# Minibinder contacts on a Thermaceae DNA polymerase beta domain-containing protein

The target was a DNA polymerase beta domain-containing protein from Thermaceae, possibly a single domain of it. The site spanned helical and strand surfaces and the adjoining loops. All structures and binding changes were computational predictions, with none measured in the laboratory.

Target sequence: MLAILEEPLPGLAQQYGIKSLYLFGSTARDEASPDSDVDFLVRLAQPTFERYIGLKHALEDLLGCKVDLVSAKKVPAELRAHLEADALRLI

Starting 88-residue binder: HPELWLRVEAPIPLKSYGGPGPVLGYAEFSIPVGDPRLLKRAKKFVEEQIKRIEKALKKVKDKKVKKRLEDAKKEAEKIKKILEKLLQ

The two are predicted to dock like this:
């Protein structure tokens, strides 16, 4: 799964203005099933809806599965423990 | 340039970590109020999140998690109404 992202990631970062992108949840722990959503946390230089939804769909198209894309000014408290335990920084 | 700043909450189905149900994640973004194409796409996105919350509500038994999901749904419905008004 992560290998699929290696080649496209620099282009995605430039196209959508990605400041940082983290993978978390079951996929980051290598515990995902084929039907699992893939969870990302992104920080965008300009968090417009067009960039947000475009990136979400681009990741879904590349991965062939649903993506939960978190875009937040600060990390939600309920997610922080999961991110500290197993997040993988991709950008 | 008039824009709205929106925060749409949705359940993330993380494995239980000693917790009683899904964790709420969210998407925060700006949207220009004069662009009907983007407003329609945002409305569709919000509708999809409402459906995800409704699905989670059918499975969750914990009262606190249920209330969090119900509150998130209520807020998403308000956002949907705002988008509908802007599209009129």
């Amino acid at each position: 799964m992560l290998a699929i992202l290696e080649e496209p990631l620099p282009g995605l970062a430039q196209q959508y203005g990605i400041k940082s992108l983290y993978l978390f949840g079951s996929t980051a722990r290598d515990e995902a099933s084929p039907d699992s959503d893939v969870d990302f946390l992104v920080r965008l230089a300009q968090p417009t809806f067009e960039r947000y939804i475009g990136l979400k769909h681009a990741l879904e198209d590349l991965l062939g599965c649903k993506v939960d894309l978190v875009s937040a000014k600060k990390v939600p408290a309920e997610l922080r423990a999961h991110l500290e335990a197993d997040a993988l920084r991709l950008i | 340039h008039p824009e709205l700043w929106l925060r749409v909450e949705a359940p993330i189905p993380l494995k239980s970590y000693g917790g009683p149900g899904p964790v709420l994640g969210y998407a925060e973004f700006s949207i220009p109020v004069g662009d009907p194409r983007l407003l329609k796409r945002a409305k569709k996105f919000v509708e999809e999140q409402i459906k995800r919350i409704e699905k989670a509500l059918k499975k969750v038994k914990d009262k606190k998690v249920k209330k969090r999901l119900e509150d998130a749904k209520k807020e998403a419905e308000k956002i949907k109404k705002i988008l509908e008004k802007l599209l009129q």

Mutations refer to the binder. Each trial was built on, and compared with, the best design so far (the incumbent).

## Strand 2 and helix 1

Trial 1 tested E28D+L38Q. Binder E28 hydrogen-bonded to target S71 and K73, and binder L38 lay against target E50. Binding was computed to be essentially unaltered, and neither mutation was kept. D28 preserved the S71 bonds, which used its backbone and so probably tolerated a shorter side chain. Q38 only grazed the target.

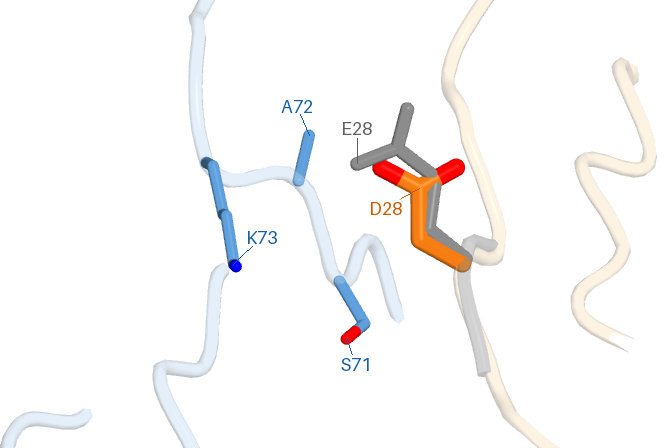
E28D near target S71, A72 and K73, with the old side chain gray, the new one orange and target residues blue. Each close-up shows one of several predicted models, with close polar atoms joined by dashes; the description keeps to bonds found in a majority of the models.

Trial 2 altered the same contacts with E28D+L38F. Should this pair be adopted, the model indicated, the target would be held far more weakly. No reliable pose emerged. Since D28 had been tolerated in trial 1, the bulky F38 ring was the likelier cause.

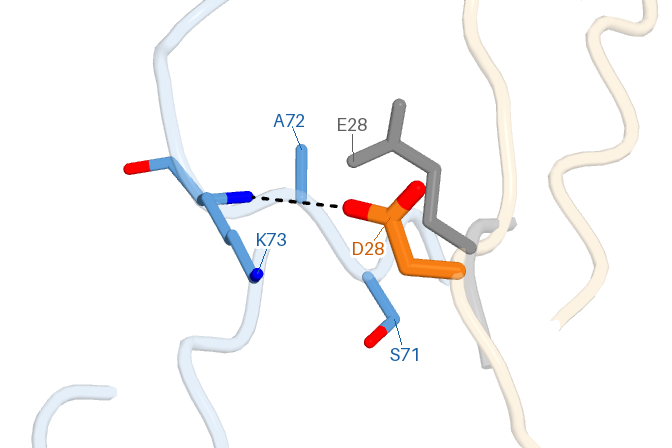
E28D beside target S71, A72 and K73.

Trial 3 introduced A27V, where the strand 2 alanine touched target Y52. With valine in the sequence, predicted affinity was about unchanged, and the incumbent stood. V27 still met Y52, suggesting room for a slightly larger group, while contacts elsewhere were both gained and lost.

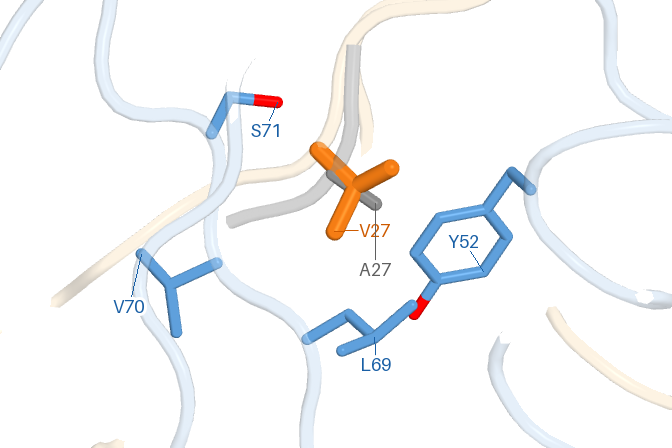
A27V with target Y52, L69, V70 and S71.

Trial 4 combined E28K+A42M, replacing the glutamate bonded to target S71 and K73 and a helix 1 alanine touching target F49. When these were applied, modelled binding went down. M42 still contacted F49, but K28 lost the hydrogen bonds, perhaps because it was repelled by the target's K73.

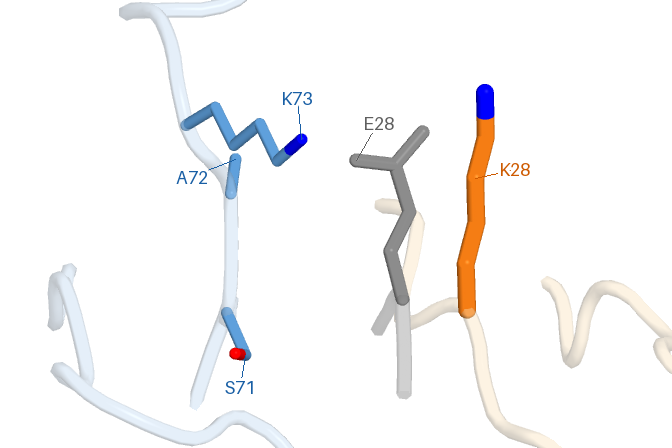
E28K near target S71, A72 and K73.

In trial 5, V23S+R52F changed a strand 2 valine resting on target E78 and a helix 1 arginine paired with target D68. Much weaker binding was computed, with no dependable pose. Loss of either the nonpolar contact or the salt bridge could have been responsible.

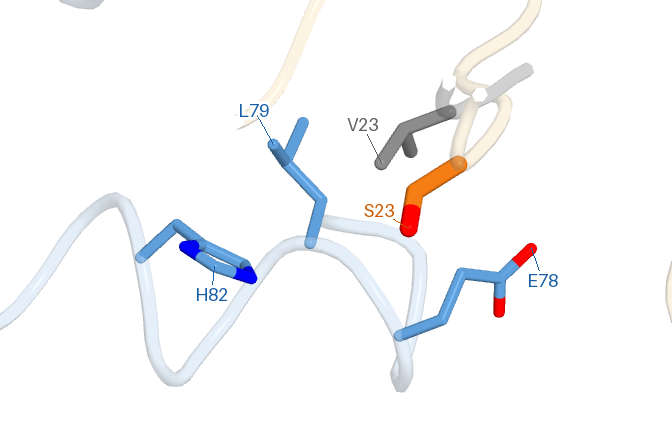
V23S with target E78, L79 and H82.

Trial 6 tested S30K+A42K. The backbone of binder S30 bonded to target P47 and F49, and binder A42 touched the F49 side chain. A far weaker hold was predicted, and the complex could not be modelled confidently. Long, charged lysines plausibly fitted poorly around this hydrophobic residue.

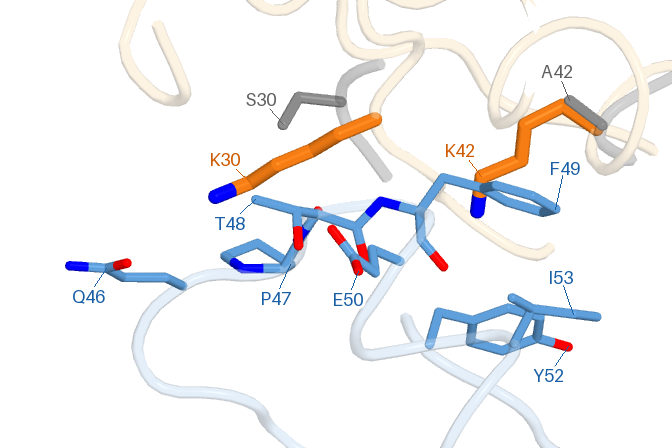
S30K+A42K laid onto the earlier design's pose, near target P47, F49, Y52 and I53.

Trial 7 applied Y26D+F45I. Binder Y26 paired with the target's S71 backbone and covered A72 and P76, while binder F45 lay against target F49, Y52, I53 and K56. Once both were replaced, predicted affinity was far lower and the pose uncertain. Removing the rings probably cost much packing, though their shares were not separated.

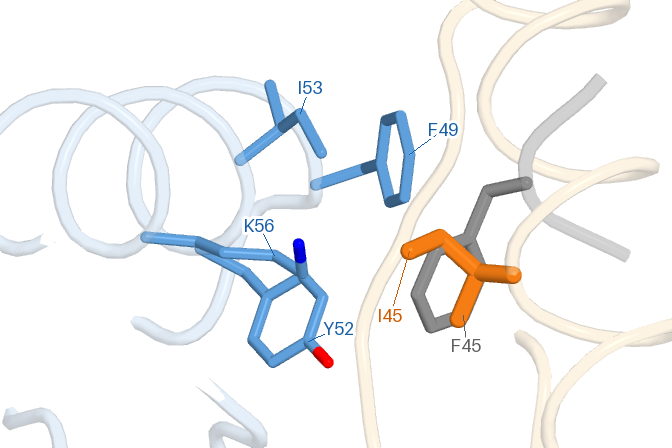
F45I among target F49, Y52, I53 and K56.

Trial 8, A27H+E28L, changed the neighbours that met target Y52 and S71. Modelled binding fell steeply, leaving no trustworthy pose. Histidine may have exceeded the space that accommodated valine, but a contribution from L28 could not be excluded.

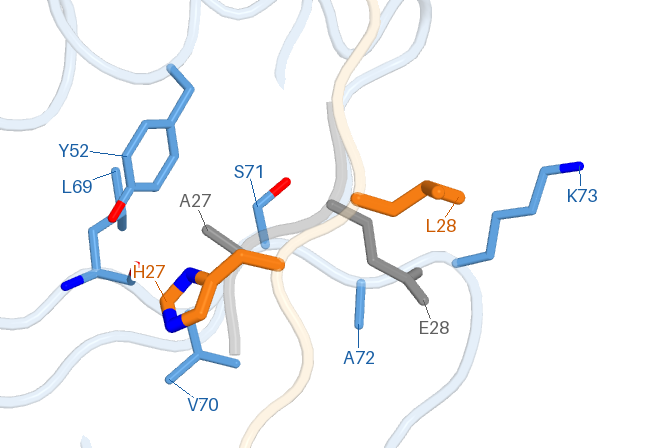
A27H+E28L near target Y52, S71 and K73.

## The patch around target F49

Trial 9 tested I31V+E70K. Binder I31, on strand 2, touched target F49, whereas E70, on helix 2, had no steady partner. Tighter binding was computed, and this design became the incumbent. V31 retained the F49 contact and K70 remained unengaged. Binder I12 gained target V70, but binder E28 lost its S71 bonds and binder R7 approached the like-charged target K74. These contacts did not clearly explain the gain.

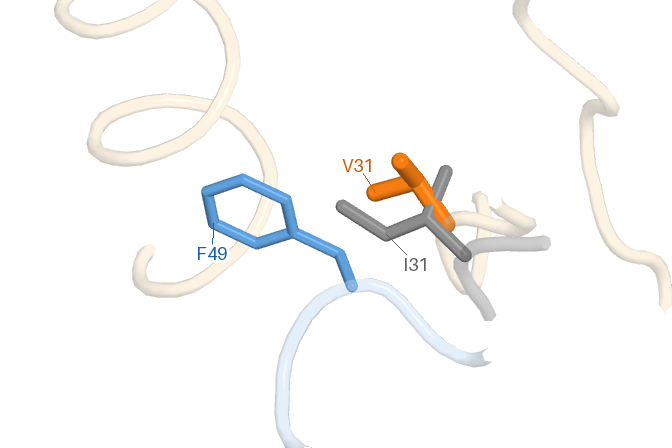
I31V beside target F49.

Trial 10 introduced V31A+L38V at residues contacting target F49 and E50, respectively. With this pair, the target was predicted to be held more weakly. V38 touched both, but A31 had no steady contact, suggesting that alanine was too short to reach F49.

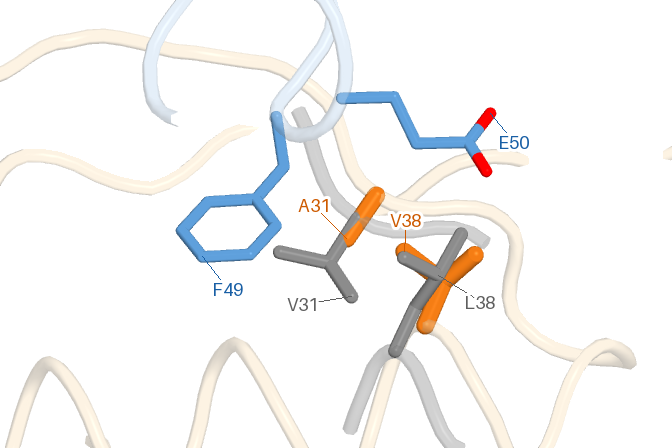
V31A+L38V with target F49 and E50.

In trial 11, I12A+F29L shortened a strand 1 residue touching target F24 and V70 and a strand 2 residue touching target F49 and Y52. Predicted affinity was much lower. A12 disengaged, L29 kept only F49, and binder Y26 lost its backbone bond to target S71. Reduced hydrophobic coverage was the likely reason.

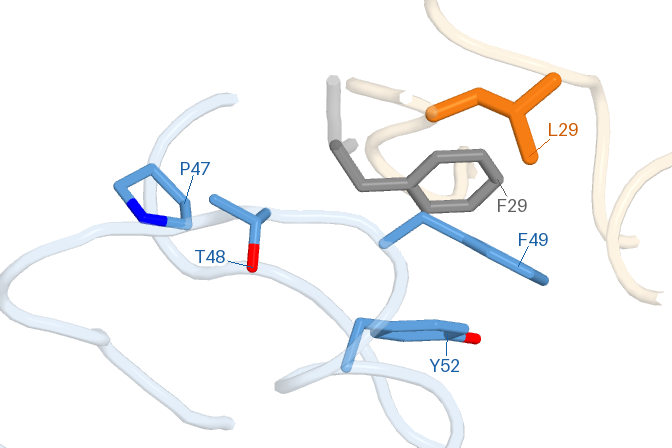
F29L near target P47, T48, F49 and Y52.

Trial 12 combined S30F+R41W. Binder S30 made backbone bonds to target P47 and F49, and R41, on helix 1, leaned on that same F49. Modelled binding went down sharply. W41 reached additional target residues, I53 and H57, but F30 lost the P47 bond. The added bulk may have disturbed backbone pairing.

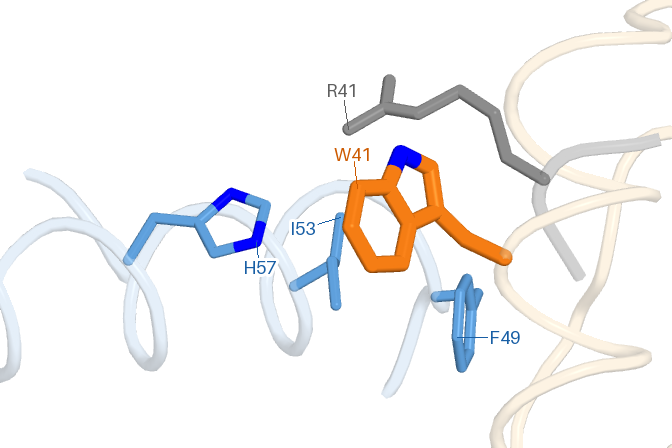
R41W with target F49, I53 and H57.

## Aromatic positions across the site

Trial 13 tested Y17F+L38A. The binder's loop residue Y17 touched target G25, R29 and H82, and its L38 touched target E50. Far weaker binding was computed. F17 kept H82 but exchanged its other partners for target F24, A38 scarcely reached the target, and binder V31 lost target F49. Either the missing hydroxyl or the thinner packing might have mattered.

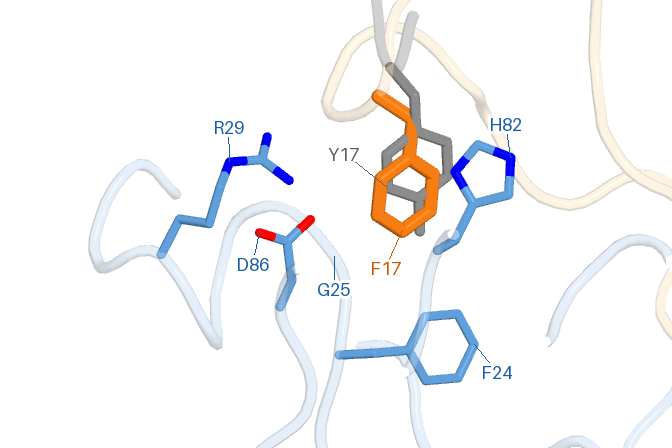
Y17F near target F24, G25, R29 and H82.

Trial 14 applied E28W+F45Y. In the incumbent, E28 only brushed target P47, S71 and K73, while F45 contacted target F49 and Y52. The model held the target more tightly with this pair, which was carried forward. W28 lay against P47 and K73, and its backbone bonds to S71 returned. Y45 added packing on target I53 and a hydrogen bond to Y52. The broad indole and the new hydroxyl could both have helped.

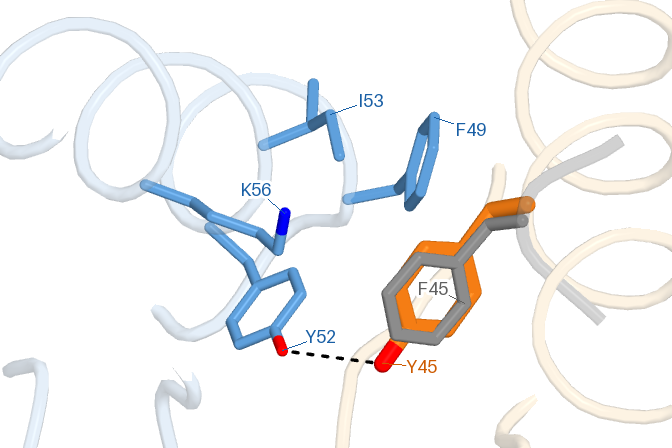
F45Y among target F49, Y52, I53 and K56.

Trial 15 made the reversion W28E, removing the ring that covered target P47 and K73. Once glutamate was restored, predicted affinity was lower, so tryptophan stayed. E28 retained only a backbone hydrogen bond to target S71. This isolated a contribution from W28, probably through packing on the proline ring and the lysine's aliphatic stem.

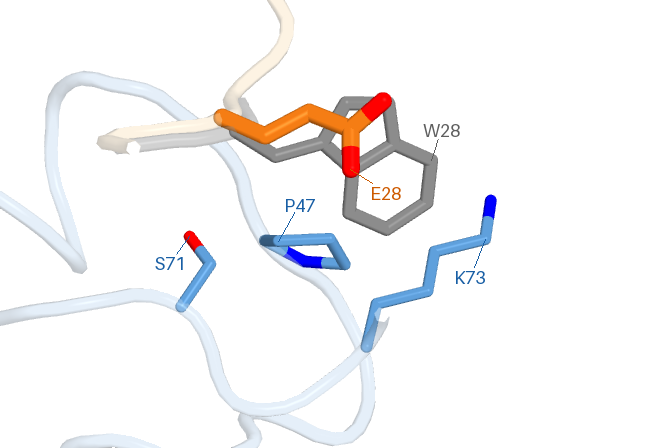
W28E with target P47, S71 and K73.

## The two binder strands

Trial 16 introduced R7Y at a strand 1 position without steady target contact. Modelled binding went up, and the variant became the incumbent. Y7 had no steady partner either, but binder W5 shifted from target P47 to T48, and binder I12 from target L79 to D68 and V70. The effect seemed indirect, possibly through strand positioning or removal of a positive charge near target K74.

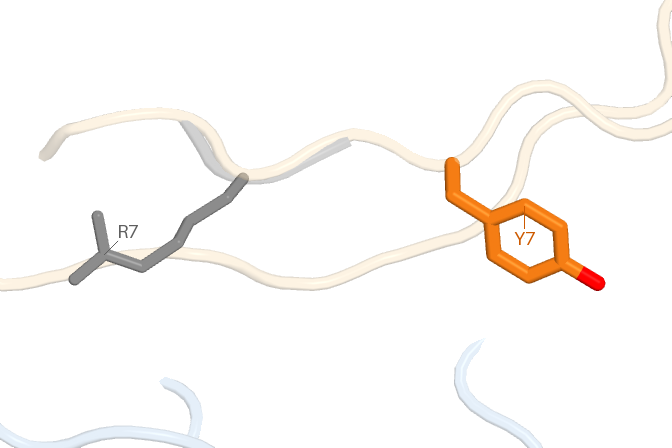
R7Y, with the old binder laid onto the new pose and no target residue close enough to be drawn.

Trial 17 tested K15P+F29L. Binder K15, on strand 1, touched target D37 and bonded to its backbone, while binder F29 contacted target F49 and Y52. Much weaker binding was computed, without a credible pose. Proline could have distorted the strand, and leucine had already lost the Y52 contact in trial 11.

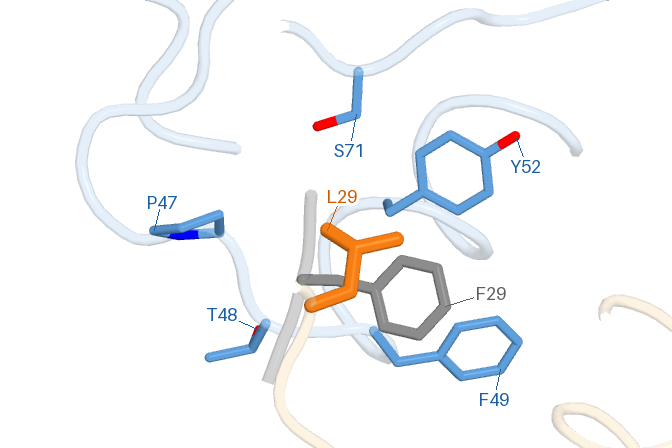
F29L near target F49, Y52 and S71.

Trial 18 combined E9Q+F29W, changing a strand 1 glutamate that grazed target K74 and the ring against target F49 and Y52. The target was predicted to be held about equally tightly, so the incumbent remained. Q9 made no steady contact, while W29 kept both partners, consistent with a preference for an aromatic side chain there.

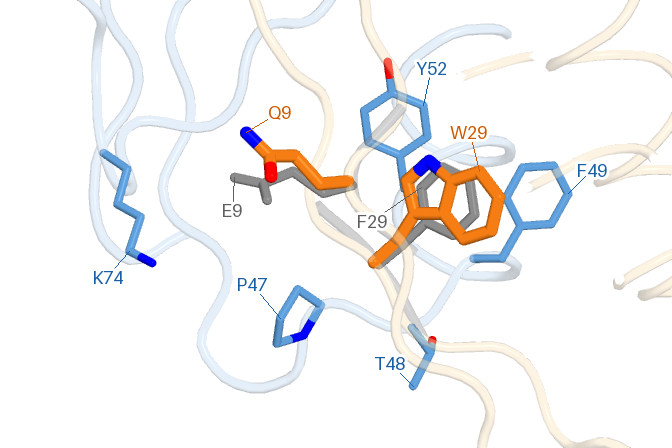
E9Q+F29W with target F49, Y52 and K74.

## The complete interface

The best design, from trial 16, carried R7Y+E28W+I31V+F45Y+E70K. Its interface was confidently modelled, and its predicted binding was far stronger than that of the starting design.

Final binder: HPELWLYVEAPIPLKSYGGPGPVLGYAWFSVPVGDPRLLKRAKKYVEEQIKRIEKALKKVKDKKVKKRLKDAKKEAEKIKKILEKLLQ

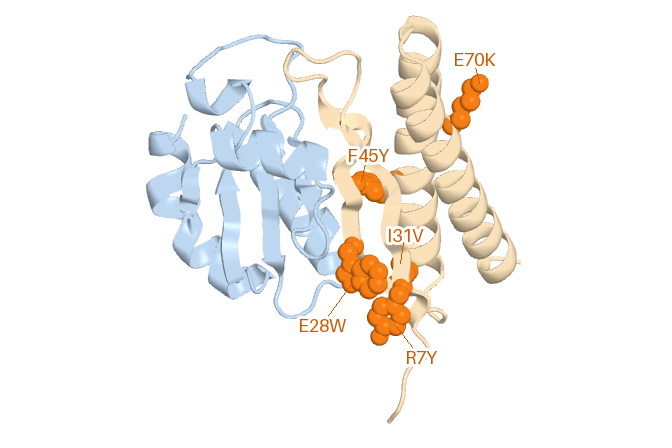
The final complex, with the target pale blue, the binder pale orange and side chains differing from the start as orange spheres.

The predictions favored aromatic coverage of target F49 and Y52, using phenylalanine or tryptophan at binder position 29 and tyrosine at 45, flanked by small residues at 27 and 42, valine at 31 and leucine at 38. They also favored tryptophan at 28 against target P47 and K73, and tyrosine over arginine at 7. Backbone bonds from binder Y26, W28 and S30 anchored strand 2. At the margins, binder I12, L14, Y17 and V23 supplied packing, while binder R52 paired with target D37 and D68, and binder R68 with target E78.

The predictions disfavored glutamate in place of W28. With less certainty, because these mutations came in pairs, they argued against replacing interface rings with nonaromatic residues, lysines beside target F49 or K73, large side chains at binder 30, phenylalanine or alanine at 38, and proline within strand 1.